Scientist: The target is the TetR family transcriptional regulator C-terminal domain-containing protein from Kribbella sancticallisti.

Target sequence: KENLFREAVAYYNDPQRSPTTRALRDQPTARAAVESMLRDNARLYTDPDNPRGCLIVLAGTTYTPDSEPVKDLLKDLRCRDLGDLLQRLHEASVDGELPHHVEPAALARFVITILQGLSIQARDGASLEQLNAVIHQTMRAWDHLTTA

Starting minibinder: SSELKEQAEENAEKGAELIEEIVNDDSLDHSEKERLINRAFVHFLTAFDLYKSAGESAQIVIEVMEESAAKLDKPSREIAERFIASIKRSANR

Predicted structure:
């Protein structure tokens, strides 16, 4: 029902409750921020006692005419994550953490693609352990992609 | 999307505000100016990418970057111009 959906959206919008917002703000490096963002969101997606996180992502992958305004709101929330991540990766580039050959926009899109895929995998029954295995491989790829 | 474009506009405005802070504060030393320029260009580069992600032209951000750099004294302007040249040279854009 729309009430559960609105409650989940309100929870996600709260900066103090958003794993993405906390990770990007609080971690000292972009690498740590990305890893924390992925792992904390994977916990949210697979938490049987927190249907709000699963509902946000699952509703965003389903289309019906009656759900169009809610779908637009969820798209806006996902776009906010992309913008926040872009800013963090540009900071890392300016600060010298990322080599100049690394394109922050492409790297941000890569990370967001993995994040969104984690939510779909969770919807399809993947356990936290299975998602963490994907995150492990993602961070190995990160290390390769960001080598000077 | 309208959210990406809105975020792009907010970032461009914040970048321009940080440059104005440099212009309006005679007490900043070179190191402080360089830090503010770096922060401004994080915002400008983010705006550039957000416009592109929204399917919009990012040319307006380049124009804002150039206008902002023109307001700076020569040492500060040279820092800003290196950022601008880098984005113009990007082979992946």

Every structure and binding outcome we discuss is a computational prediction, not a measurement.

Round 1 is L4M+D49E. The binder's L4 rests on target C79, while its D49 hydrogen-bonds to target H90 and lies against L86 and A105. Is predicted binding preserved, improved or reduced?

Colleague: Reduced, so the starting design remains our template, the best so far. M4 still meets C79, and E49 still meets L86 and A105, but the H90 bond disappears, as does binder Q7's bond to the C79 backbone. Glutamate's extra carbon may misplace the carboxylate, though L4M could contribute.

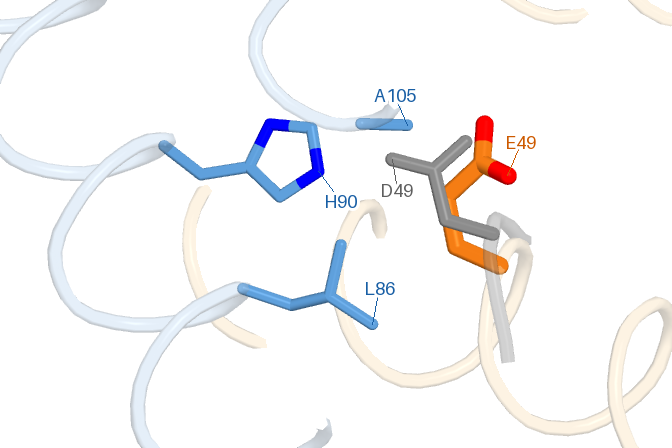
D49E beside target L86, H90 and A105, with the old side chain gray, the new one orange and target residues blue. These views use one predicted model apiece and draw its polar contacts as dashes; some don't hold up in repeat predictions, and the text doesn't count them.

Scientist: Round 2 is S1D+V42A+S53D. S1 grazes target K75 and C79, V42 sits against H90, E91 and V94, and S53 hydrogen-bonds to R109. True or false: the variant is predicted to bind less tightly than the template.

Colleague: True, far less tightly, and the template stays. No reliable binding arrangement emerges. Alanine offers less nonpolar surface, and the aspartates may be costly to bury, but the effects can't be separated here.

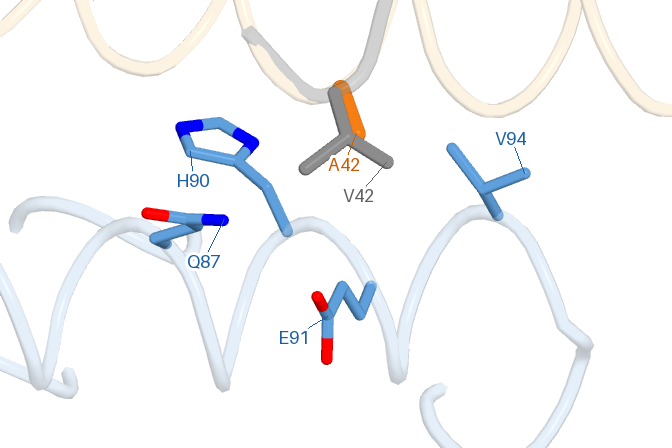
V42A laid onto the template's pose, near target H90, E91 and V94.

Scientist: Round 3 is E3P+N11W+D49N. E3 touches target C79 and the like-charged D76, N11 brushes Q87, and D49 bonds to H90. Does the variant bind more tightly in the prediction?

Colleague: No, much less tightly, so we discard it. The complex is too uncertain to read contacts from. Proline could disturb the first helix, tryptophan could crowd Q87, and asparagine removes the charge beside H90.

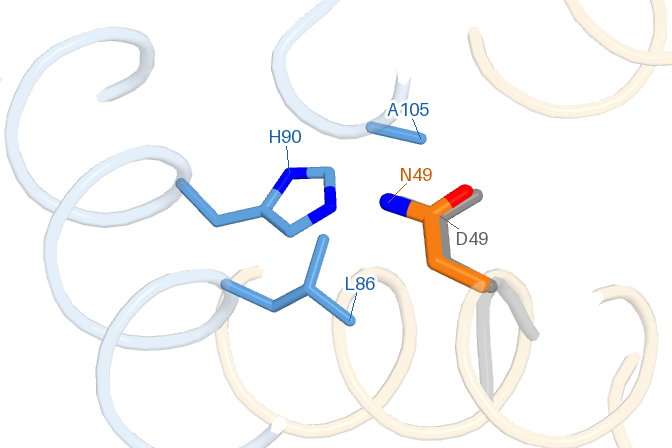
D49N superimposed on the template's pose, with target L86, H90 and A105.

Scientist: Round 4 is L4E+R93A. L4 contacts target C79, and R93, in a binder loop, forms a salt bridge with target E103. How do the edits alter the modelled interaction?

Colleague: It is greatly diminished, with no dependable pose, and neither edit is kept. Putting a charge on a nonpolar contact and deleting a salt bridge could each be responsible.

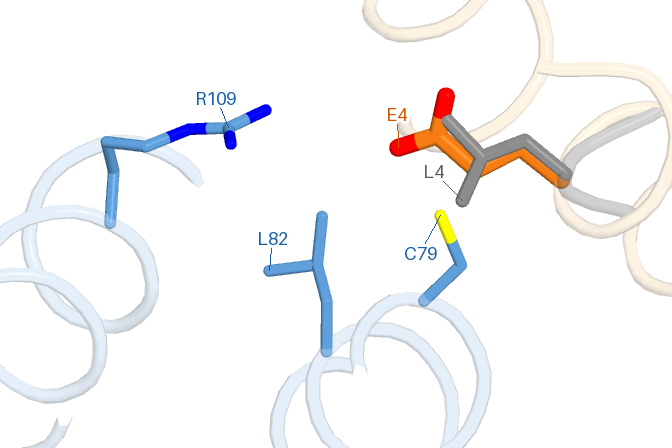
L4E placed on the template's pose, near target C79, L82 and R109.

Scientist: Round 5 is E6K+I79R+S86K. None of these binder residues, E6 in the first helix or I79 and S86 in the fourth, steadily touches the target. Briefly, what is the expected effect?

Colleague: They are expected to enhance binding, and all three enter the template. K86 just reaches target S93, while K6 and R79 make no steady contact. The contacts don't explain the gain, though added positive charge might suit the target's acidic residues.

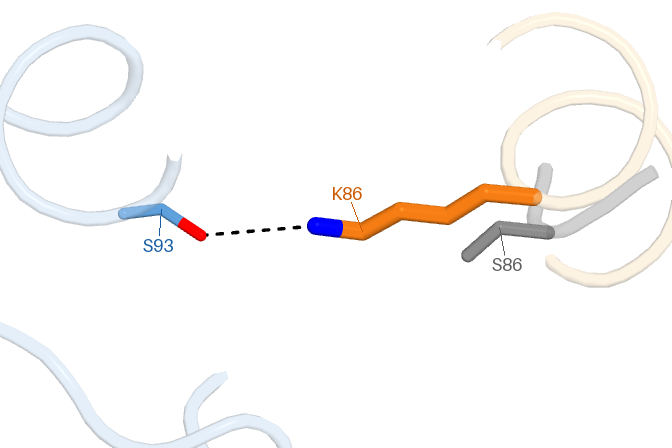
S86K next to target S93.

Scientist: Round 6 is D49T+K86S. D49 holds target H90 and touches L86 and A105, and binder K86 skims S93. Is predicted binding preserved, improved or reduced?

Colleague: Sharply reduced, leaving no credible pose, so the template stands. The starting design docks with serine at 86, which makes D49T the stronger suspect. Threonine is uncharged and branches near the backbone, so it probably can't reproduce aspartate's bond to H90.

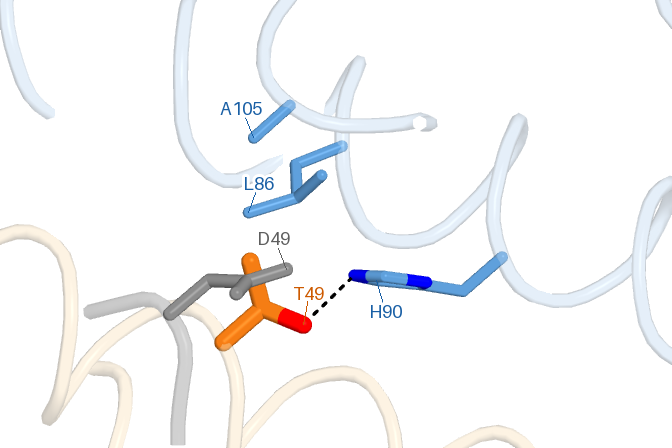
D49T with target L86, H90 and A105.

Scientist: Round 7 is E3H+S53M. In the current template, E3 lies against target D76 and C79 and hydrogen-bonds to Y12. S53, in the second helix, bonds to R109. True or false: predicted binding is weaker.

Colleague: False, it is predicted to be tighter, and both edits carry forward. H3 keeps the D76 and C79 contacts without placing an acid beside an acid. M53 trades the R109 bond for contact with target L82, L86 and A105, a nonpolar patch that should suit a long, flexible side chain. Either edit could outweigh the lost hydrogen bonds.

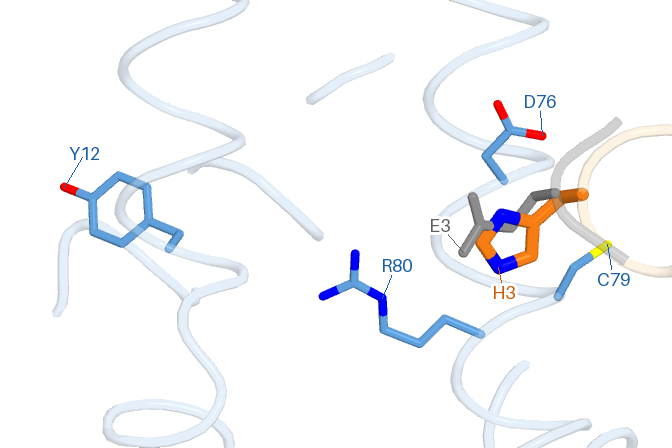
E3H among target Y12, D76, C79 and R80.

Scientist: Round 8 is H43F+S90K. H43 only brushes target Q87, and binder S90 has no steady partner. Is the variant predicted to bind more tightly?

Colleague: No, about as tightly, so the template is unchanged. F43 settles against Q87, and K90 forms a salt bridge with target E103. Binder N11 also bonds to Q87, and R93 pairs with E103 again. Perhaps these polar contacts gain little over contact with water.

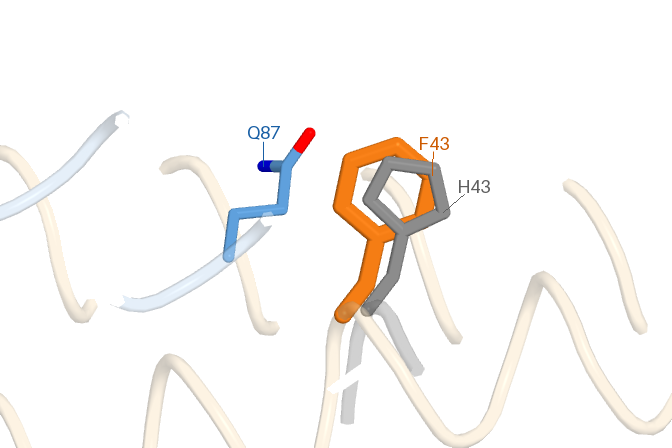
H43F beside target Q87.

Scientist: Round 9 is V42A+H43F+I60E. V42 touches target H90, E91 and V94, H43 grazes Q87, and I60, in the third helix, has no steady contact. How does the modelled interaction change?

Colleague: It is essentially unaltered, and we keep the template. A42 retains H90 and E91 but loses V94, F43 leans on Q87, and E60 finds no partner. M53 also slips off target L82. Alanine is tolerated in this setting, so round 2's result more likely involves S1D or S53D, although F43 may be compensating here.

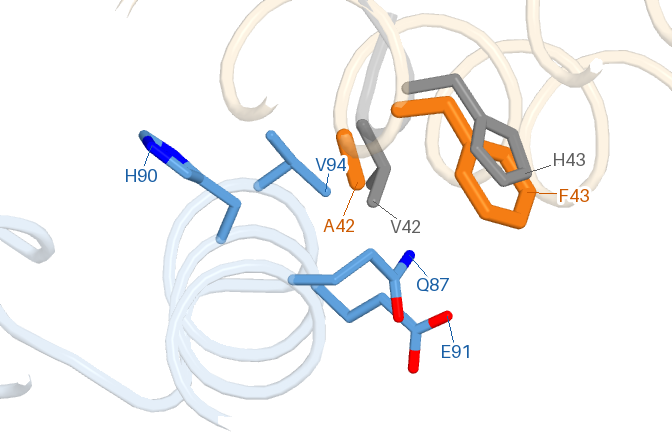
V42A+H43F with target Q87, H90, E91 and V94.

Scientist: Round 10 is H3I+L4Q. H3 rests on target D76 and C79, and L4 on C79. In short, what effect is expected?

Colleague: No real effect on binding is expected, and neither edit is adopted. I3 extends its contacts to R80, Q4 only skims C79 and L82, and binder Q7 gains a hydrogen bond to D84. Gains and losses may cancel, but histidine at 3 and leucine at 4 both appear replaceable.

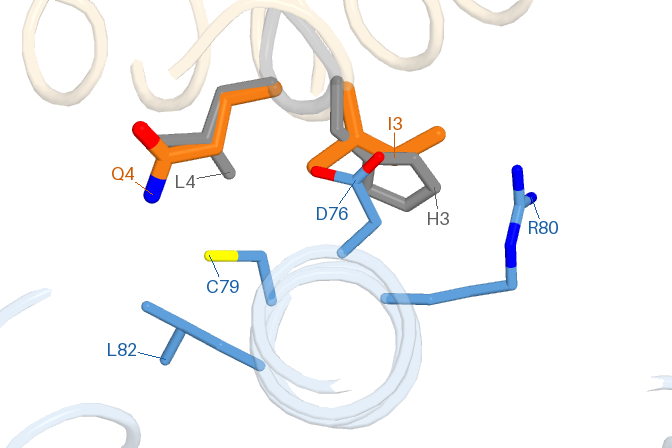
H3I+L4Q near target D76, C79, R80 and L82.

Scientist: Round 11 is H3R+V42I. Again H3 touches target D76 and C79, while V42 meets H90, E91 and V94. Is predicted binding preserved, improved or reduced?

Colleague: Preserved, and the template stays. R3 forms salt bridges with D72 and D76 and also touches K75 and C79, while I42 keeps valine's partners. The cost of immobilizing arginine and stripping away its water may offset the bridges.

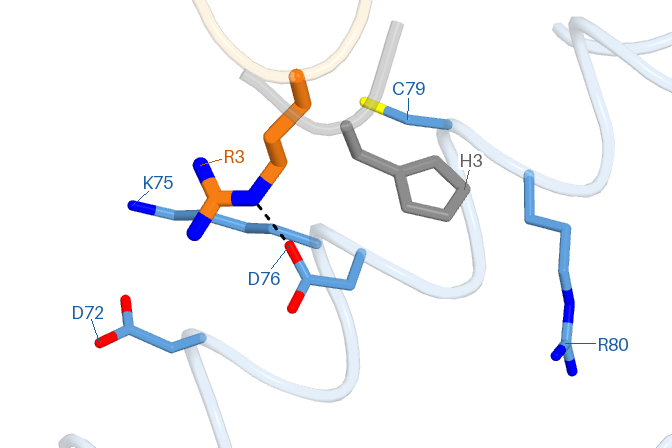
H3R among target D72, K75, D76, C79 and R80.

Scientist: Round 12 is T46H+D49T. T46 lies against target L86 and Q87, and D49, one helical turn along, bonds to H90. True or false: the variant is predicted to bind less tightly.

Colleague: True, by a wide margin, so it is dropped. No trustworthy pose is found, as with D49T in round 6. Histidine may also be too bulky at 46, but losing the aspartate could be enough.

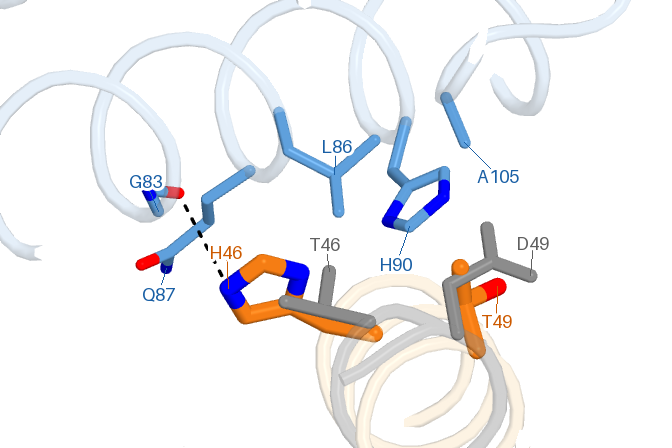
T46H+D49T facing target G83, L86, Q87, H90 and A105.

Scientist: Round 13 is L45T+M53I. L45 leans on target H90, and M53 covers L82, L86 and A105. Does the prediction show tighter binding?

Colleague: No, it shows weaker binding, and the template holds. T45 still touches H90, but I53 keeps only L82. Shorter, branched isoleucine apparently can't span the patch as methionine does, though the smaller residue at 45 may share the blame.

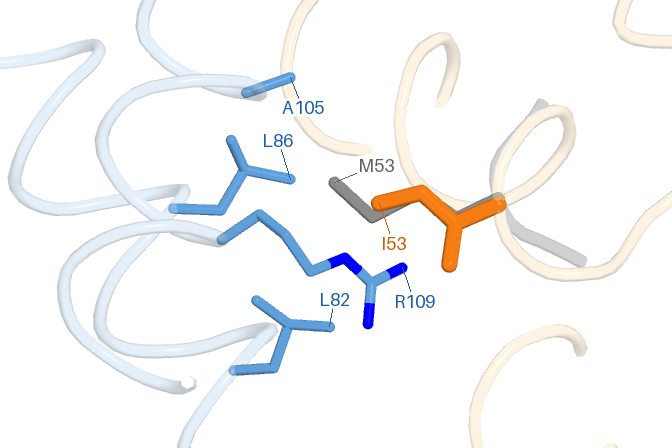
M53I near target L82, L86, A105 and R109.

Scientist: Round 14 is Q7V+H43F. Q7 now makes only glancing contact with target C79, R80 and G83, as H43 does with Q87. How is the modelled interaction altered?

Colleague: It is enhanced, and both edits join the template. V7 nestles against C79 and R80, and F43 against Q87. Binder N11 bonds to Q87, T46 bonds to its backbone, and L50 reaches L82, although V42 loses V94. H43F brings no net gain in rounds 8 and 9, so valine's compact nonpolar fit may be the difference, but it is never tested alone.

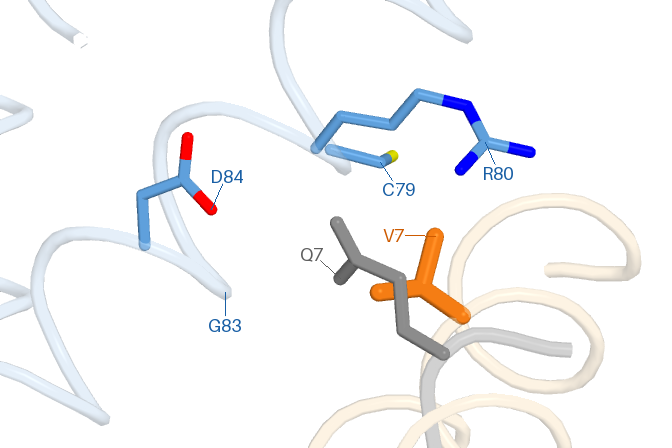
Q7V beside target C79, R80, G83 and D84.

Scientist: Round 15 is L4M+V42H. L4 touches target C79, and V42 now sits against Q87, H90 and E91. What is the expected effect, briefly?

Colleague: Binding is expected to diminish greatly, so neither edit stays. M4 adds contact with L82, but H42 keeps only E91. Binder N38 and F83 both leave V94, and H3 loses a hydrogen bond it has in this template to D76. The larger, polar ring may pry the surfaces apart, though L4M is also present in round 1's setback.

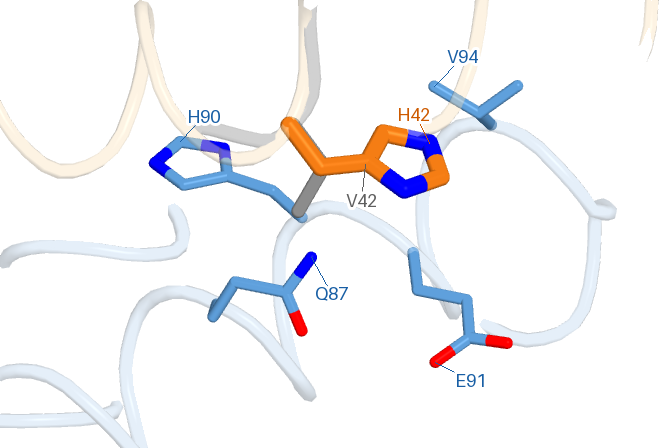
V42H with target Q87, H90, E91 and V94.

Scientist: Round 16 is V42K+D49L. V42 contacts target Q87, H90 and E91, and D49 bonds to H90 beside L86 and A105. Is predicted binding preserved, improved or reduced?

Colleague: Severely reduced, with no convincing pose, and the template stays. Leucine cannot hydrogen-bond to H90, and lysine puts a long, charged chain where only small or moderate nonpolar ones have been tolerated. Either might suffice.

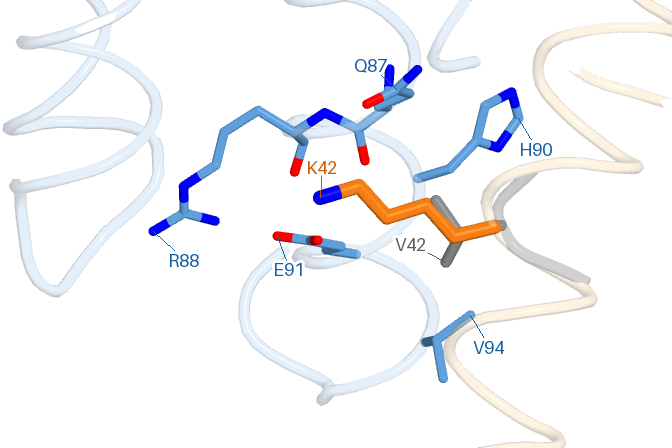
V42K overlaid on the template's pose, near target Q87, R88, H90, E91 and V94.

Scientist: Which design comes out best overall?

Colleague: The template from round 14, carrying E3H+E6K+Q7V+H43F+S53M+I79R+S86K. It is predicted to bind far better than the start, with a confidently modelled interface.

Final sequence: SSHLKKVAEENAEKGAELIEEIVNDDSLDHSEKERLINRAFVFFLTAFDLYKMAGESAQIVIEVMEESAAKLDKPSRERAERFIAKIKRSANR

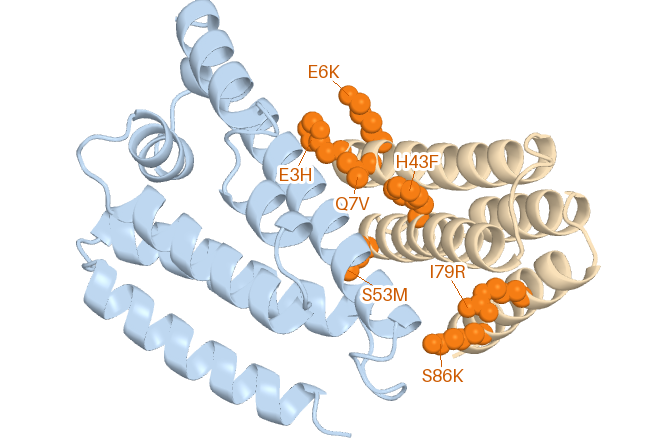
The final complex, with the target pale blue, the binder pale orange and side chains that differ from the start as orange spheres.

Scientist: So what does this target want from a binder?

Colleague: The predictions favor a second helix that presents aspartate at 49 to target H90. Every variant replacing it fares worse, though always alongside other edits. Nearby, they favor methionine at 53 over target L82, L86 and A105, supported by binder L45, T46 and L50. Position 42 suits valine and tolerates alanine or isoleucine, while F43 rests on target Q87.

On the first helix, they favor nonpolar contact with target C79 from L4 and V7. Position 3, near the target's acidic D72 and D76, accepts histidine, isoleucine or arginine. Around the edges, binder E10 pairs with target R80, N11 with Q87 and R93 with E103, while N38 and F83 cover V94.

The predictions argue against replacing D49 and, less certainly, against histidine or lysine at 42, acids at 4 or 53, and shortening the side chains at 45 and 53. They show no clear reward for simply adding salt bridges at the rim.